Mutating a nanobody against a DUF4369 domain-containing protein

The target is a DUF4369 domain-containing protein from Gammaproteobacteria, possibly just one domain of it: MRHFFIISILFITVTLQAQQGFSIKGNIQNIKPGTLVFLMNGSDGKTIATDTVKNGQFQLKGKVAEPDIFQVGFVGFKEAIDLFMENNAIVIDGDFNSLNNVTIKGSAIEQDYLD

The starting nanobody, numbered sequentially rather than by an antibody scheme, is: EVQLVESGGGLVQTGGSLRLSCTASGSISSLSLVGWYRQVPGTQYELVAGIFSNGVINYEDSVKGRFTISRDNAKNTLYLQMNSLKPEDTGMYYCAGWLVSRRSYSWGQGTQVTVSS

All structures and outcomes here are computed, and none is measured by experiment.

The first mutant is Ser32→Thr + Ser53→Asn. The nanobody's Ser32, in CDR1, rests against the target's Met40 and Gly45, while Ser53, in CDR2, hydrogen bonds to Thr47 and the Gly45 backbone. Relative to the starting design, what this pair does to predicted binding is essentially nothing. Thr32 reaches Phe38 and trades a backbone hydrogen bond to Thr47 for a bond to Gly45, and Asn53 keeps the serine's bonds while touching Lys46. Both are still small and polar, which may explain the tolerance. The starting design remains the running best.

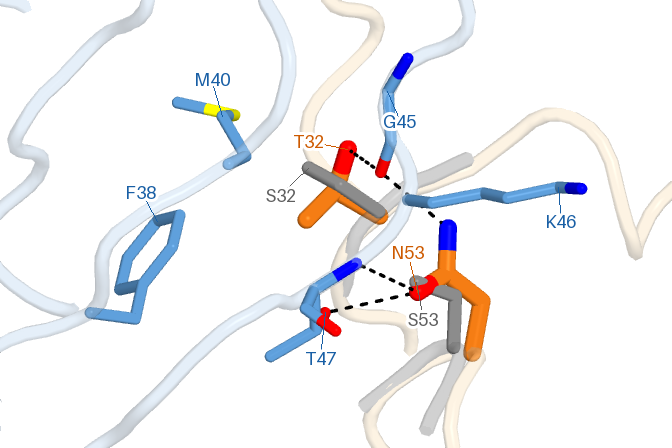
Ser32→Thr + Ser53→Asn near the target's Phe38, Met40, Gly45 and Thr47, with old side chains gray, new ones orange and target residues blue. Only one of the repeated predictions is pictured each time, with dashes for its possible hydrogen bonds; the description keeps to bonds found in a majority of the models.

Next is Phe52→Arg. This CDR2 phenylalanine lies across the target's Leu36, Phe38, Thr47, Thr50 and Val75. The mutant is predicted to bind much worse, and no reliable bound structure emerges. The patch is largely hydrophobic, so it probably has little to offer a charged side chain in place of a flat, oily ring.

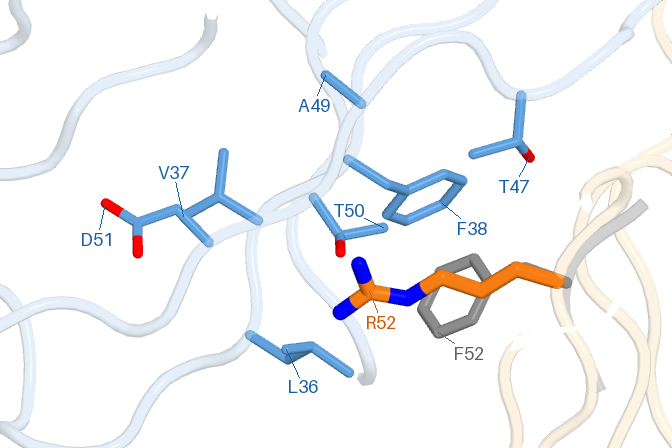
Phe52→Arg laid onto the earlier design's pose, near the target's Leu36, Phe38, Thr47 and Thr50.

Trp98→Gln changes a CDR3 residue that contacts the target's Phe38, Met40, Lys78 and Ala80 and hydrogen bonds to Gln71. In the models, this mutation seems unfavorable to binding. The glutamine still touches Phe38, but gives up the other partners and bonds to the backbone of Phe74 and Phe77. Those new bonds apparently fall short of replacing the ring and its link to Gln71.

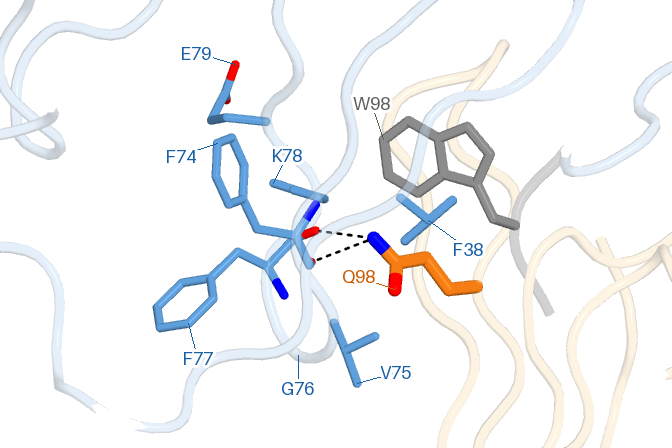
Trp98→Gln with the target's Phe38, Phe74, Phe77 and Lys78.

Farther along CDR3 comes Tyr105→Met. The tyrosine sits against the target's Gly76 and hydrogen bonds to its backbone. The mutation is expected to weaken binding sharply, leaving the complex without a dependable model. Glycine leaves the main chain exposed, which suits a flat ring with a polar tip. Methionine has neither feature, and either loss could be responsible.

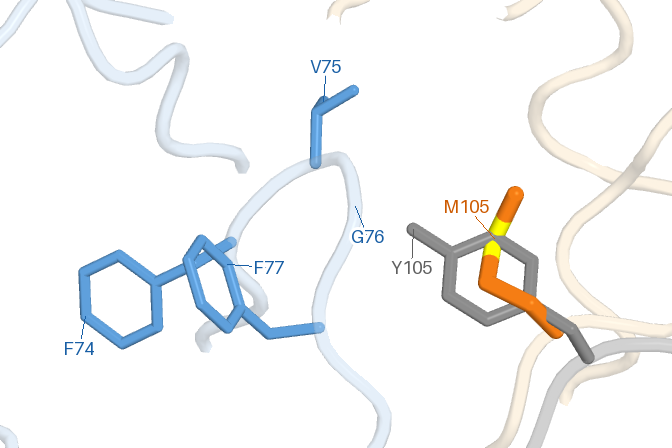
Tyr105→Met beside the target's loop from Phe74 to Phe77.

Ser53→Val + Trp98→Met replaces the serine bonded to the target's Gly45 and Thr47 and the tryptophan between Phe38, Met40 and Gln71. My read on the prediction is a large loss in affinity. No convincing placement is found. Both mutations remove a side-chain hydrogen bond donor, a plausible cause, though their effects can't be separated.

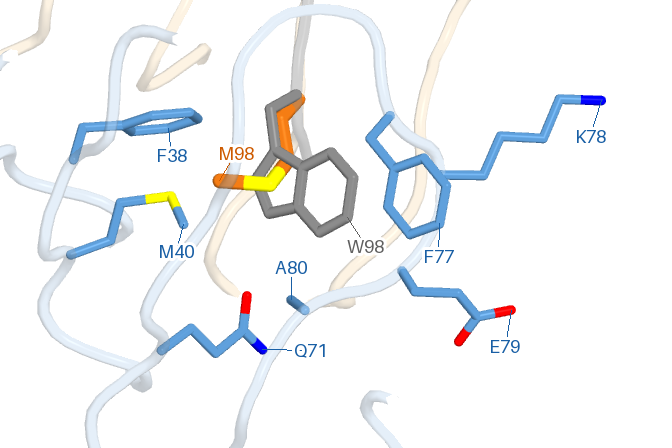
Trp98→Met laid onto the earlier design's pose, near the target's Phe38, Met40, Gln71 and Lys78.

Phe52→Met returns to the ring covering the target's Leu36, Phe38 and Val75. It yields a binder predicted to grip the target far less firmly than the running best, with no settled orientation. Methionine is hydrophobic and similar in bulk, so oiliness alone seems insufficient. The ring's rigid, flat shape probably matters too.

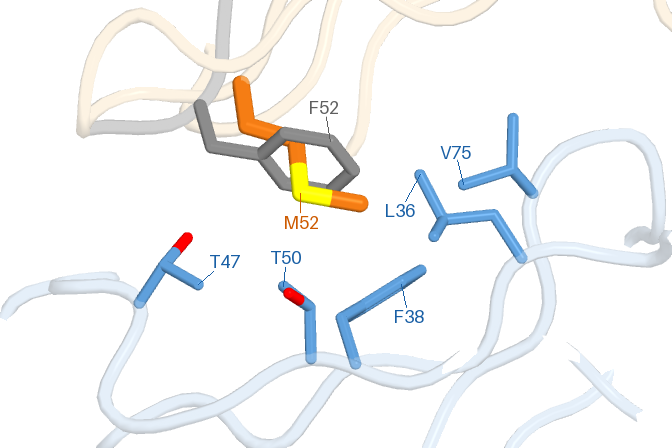
Phe52→Met among the target's Leu36, Phe38, Thr47, Thr50 and Val75.

Asn54→Gln + Tyr105→Met alters a CDR2 residue touching the target's Thr47, along with the tyrosine at Gly76. What this does to computed binding is reduce it greatly, and the bound arrangement is uncertain. Tyr105→Met does as much alone, so we learn little about glutamine at position 54.

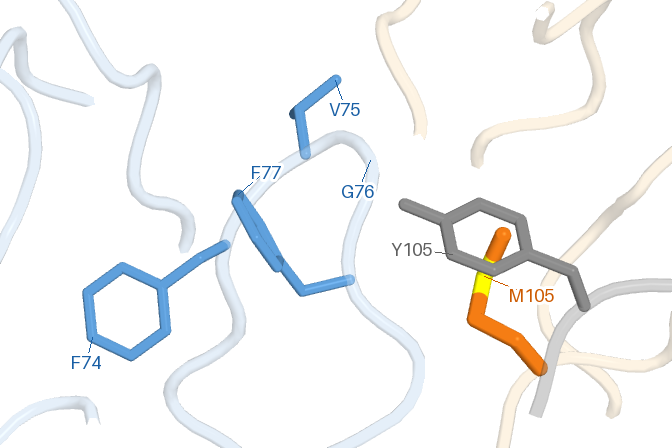
Tyr105→Met, from the mutant that also carries Asn54→Gln, near the target's Val75, Gly76 and Phe77.

Val100→Ile + Tyr105→Met pairs the same tyrosine mutation with another in CDR3. Val100 nestles against the target's Met40, Gly45 and Gln71, and its backbone hydrogen bonds to Gln71. This mutant binds much worse in the prediction, again without a trustworthy complex. Losing Tyr105 could account for it all, and the extra carbon at position 100 evidently provides no rescue.

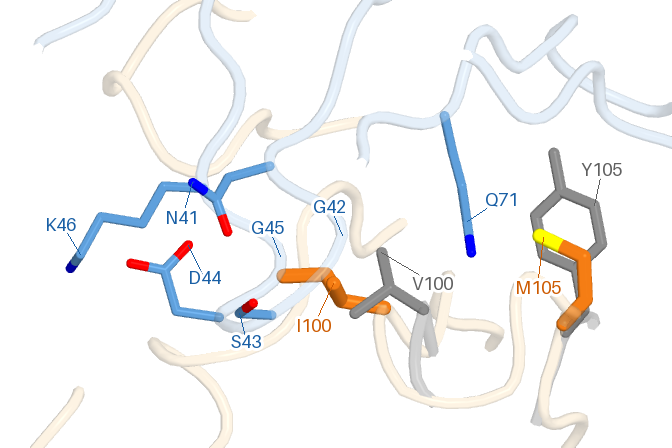
Val100→Ile + Tyr105→Met laid onto the earlier design's pose, with the target's Gly42, Gly45 and Gln71.

Ser32→His + Trp98→His swaps out two residues that both touch the target's Met40. The combination seems strongly unfavorable to predicted binding and gives no credible docked structure. Histidine might crowd the serine's spot by Gly45, or be too short to bridge Phe38 and Gln71 as tryptophan does. This mutant can't distinguish the two.

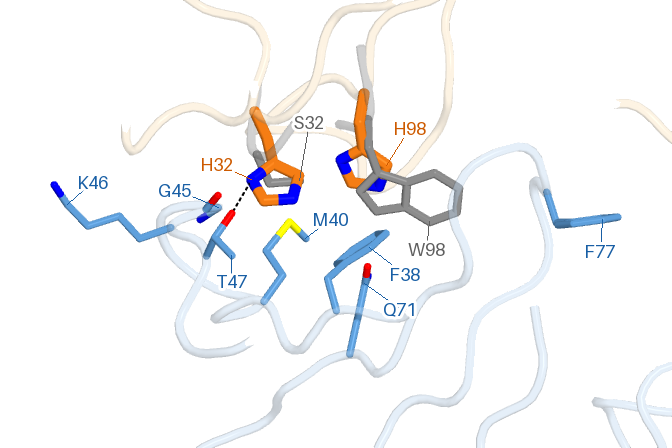
Ser32→His + Trp98→His near the target's Phe38, Met40, Gly45 and Gln71.

In Asn58→His + Ser101→Arg, the CDR2 asparagine touches the target's Leu36, while the CDR3 serine has no consistent partner. The pair is expected to improve binding and becomes the running best. His58 stays against Leu36, Arg101 just grazes Gly42 and Ser43, and the nanobody's Val100 picks up Gly42. A ring may cover the leucine better, or arginine may help position CDR3. The contacts change too little to explain the gain, and neither mutation can be credited alone.

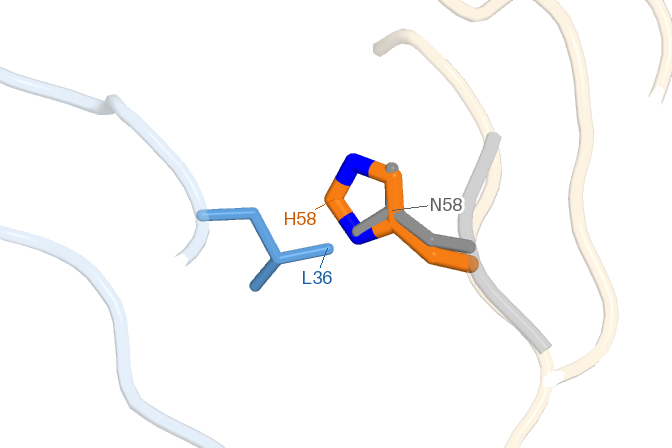
Asn58→His next to the target's Leu36.

On that new background comes Trp98→Tyr, at the residue touching the target's Phe38, Met40, Lys78 and Ala80 and bonded to Gln71. Here's my read of the models: probably a gain in affinity. Tyrosine lets go of Lys78 and Ala80 but retains Phe38, Met40 and the Gln71 hydrogen bond. Like tryptophan, it combines an aromatic face with a donor, and its smaller ring may fit more comfortably. Tyr98 joins the running best.

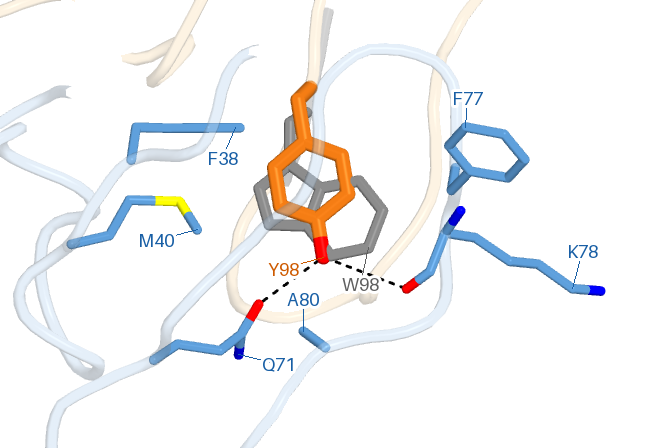
Trp98→Tyr with the target's Phe38, Met40, Gln71, Lys78 and Ala80.

Phe52→Leu + Tyr98→Gln replaces two rings that share the target's Phe38, the first also reaching Val75 and the second Met40 and Gln71. The result is a binder with a far weaker predicted grip and no well-defined bound position. Glutamine at 98 was already unfavorable against tryptophan, so the leucine's share is unknown. Stripping both aromatic partners from Phe38 is a likely problem.

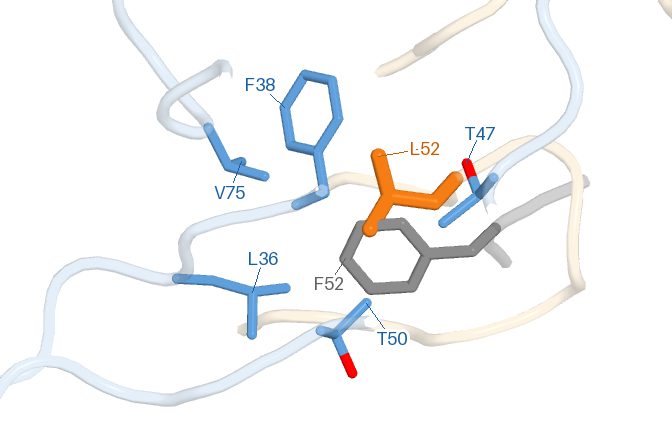
Phe52→Leu among the target's Leu36, Phe38, Thr47, Thr50 and Val75.

Tyr98→Phe removes only the hydroxyl from the residue that contacts the target's Phe38 and Met40 and bonds to Gln71. Its effect on modelled binding, relative to the running best, is a steep reduction. The ring still meets Phe38 and Met40, but the hydrogen bond is gone. This is the cleanest evidence that the site needs a polar group as well as a ring, probably to satisfy the amide of Gln71.

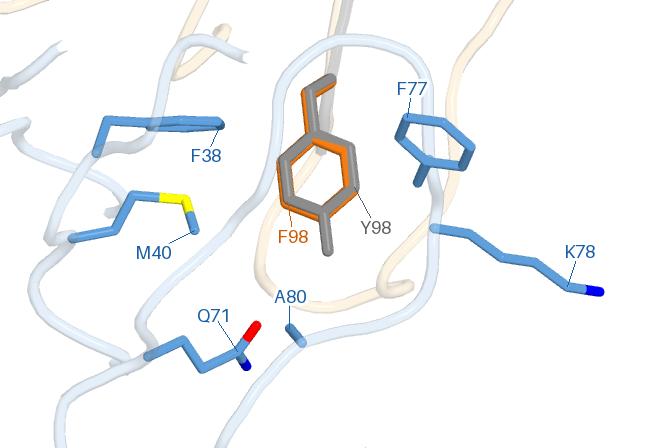
Tyr98→Phe near the target's Phe38, Met40 and Gln71.

Phe52→Thr puts a small polar residue where the ring touches the target's Phe38, Thr47, Thr50 and Val75. The mutant is computed to bind much worse, and its placement on the target is unresolved. Threonine is presumably too short to span this patch and leaves hydrophobic surface uncovered.

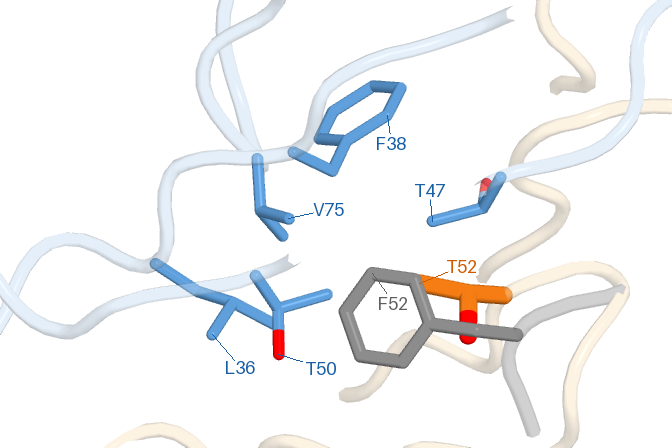
Phe52→Thr with the target's Leu36, Phe38, Thr47, Thr50 and Val75.

Tyr98→Arg again changes the residue linking the target's Phe38, Met40 and Gln71. Placed in the running best, it seems highly unfavorable to predicted binding, with no reliable complex to inspect. Arginine can donate hydrogen bonds, but it is flexible and would bring positive charge near hydrophobic residues and the target's Lys78. A donor alone appears not to be enough.

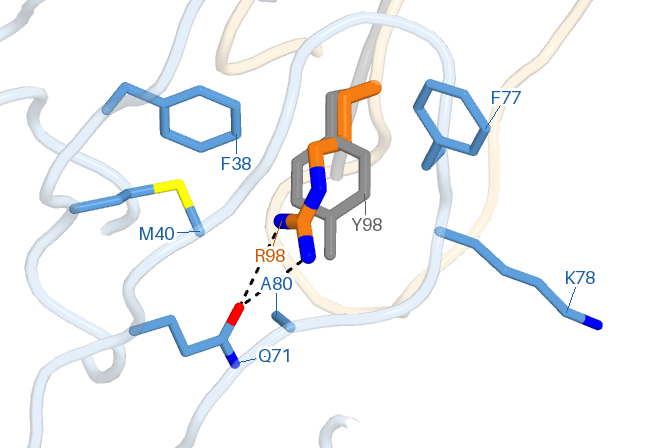
Tyr98→Arg near the target's Phe38, Met40, Gln71 and Lys78.

Phe52→Val offers a short hydrophobic side chain where the ring spans the target's Phe38, Thr47, Thr50 and Val75. It is expected to weaken binding greatly. Valine keeps Phe38 and Thr47 but misses Thr50 and Val75. Elsewhere, the nanobody's Ser32 loses its bond to Thr47 and Tyr105 shifts from Gly76 toward Lys78. This suggests that the broad ring helps hold the whole interface in register.

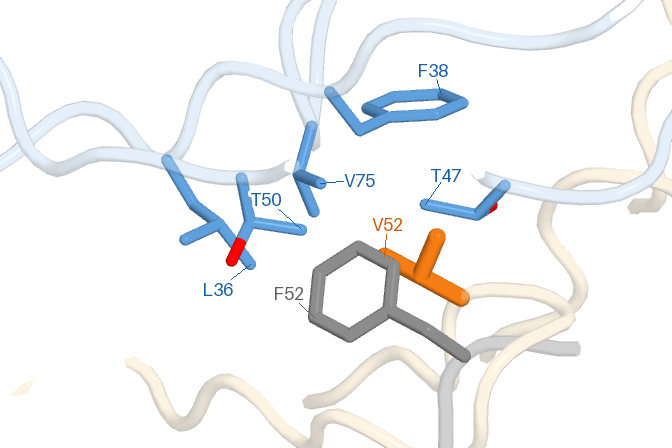
Phe52→Val among the target's Leu36, Phe38, Thr47, Thr50 and Val75.

Asn54→Glu lengthens and charges the CDR2 residue resting on the target's Thr47. From the prediction, I read a large loss in affinity. The glutamate touches Thr47 and Lys46 but forms no salt bridge with the lysine. Meanwhile the nanobody's Phe52 slips off Val75, Leu33 loses Phe38, and Ser32 loses its Thr47 bond. The likely cost is an unpaired charge and disturbed neighbors.

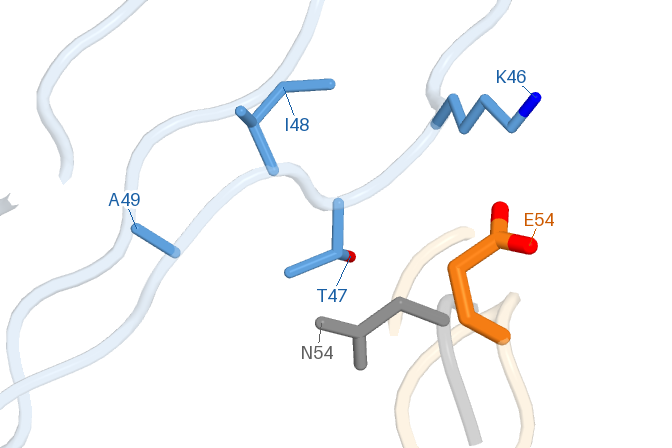
Asn54→Glu beside the target's Lys46, Thr47, Ile48 and Ala49.

Leu33→Ile reshapes a CDR1 residue wedged against the target's Phe38 and Val75. It yields a binder predicted to grip more firmly than the running best, and it is kept. Isoleucine has the same partners, while the nanobody's Tyr98 exchanges contact with Phe38 for Lys78. Branching nearer the backbone may give a snugger fit, though the contacts alone don't establish why.

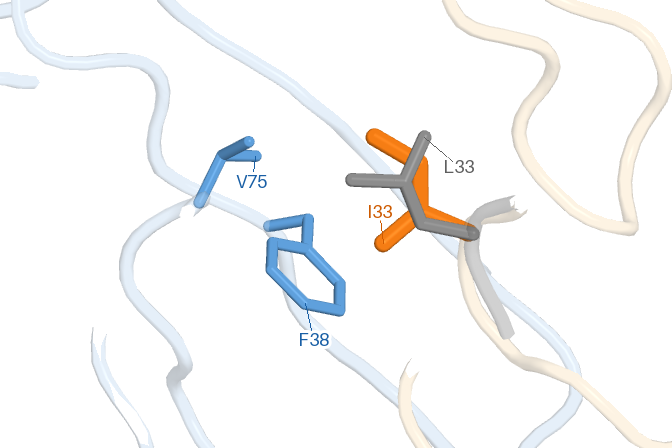
Leu33→Ile against the target's Phe38 and Val75.

The best design overall carries Leu33→Ile + Asn58→His + Trp98→Tyr + Ser101→Arg. It has a confidently modelled interface and is predicted to bind far better than the starting design.

Its sequence is: EVQLVESGGGLVQTGGSLRLSCTASGSISSLSIVGWYRQVPGTQYELVAGIFSNGVIHYEDSVKGRFTISRDNAKNTLYLQMNSLKPEDTGMYYCAGYLVRRRSYSWGQGTQVTVSS

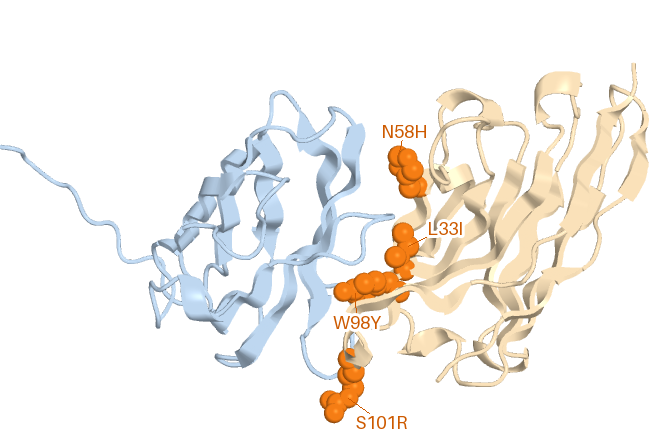
The final complex, with the target pale blue, the nanobody pale orange and side chains that differ from the start as orange spheres.

The predictions favor a binder that covers the target's hydrophobic surface around Phe38, Met40 and Val75 while satisfying the polar groups at its edges. Position 52 does best with phenylalanine, with isoleucine at 33 sharing the same patch. Position 98 wants an aromatic ring that can hydrogen bond to the target's Gln71, tyrosine ahead of tryptophan. Tyrosine is also preferred at 105, against the target's Gly76 backbone.

Around that core, the models accept small polar residues at 32 and 53, facing the target's Gly45 and Thr47, and favor His58 and Arg101 as a pair. The nanobody's Val100 sits against Met40 and its Arg103 forms a salt bridge with the target's Asp82, though neither is tested alone. The changes to avoid, by these predictions, are trading the rings at 52, 98 or 105 for short or flexible side chains, removing the hydroxyl at 98, and introducing arginine at 52 or 98 or glutamate at 54.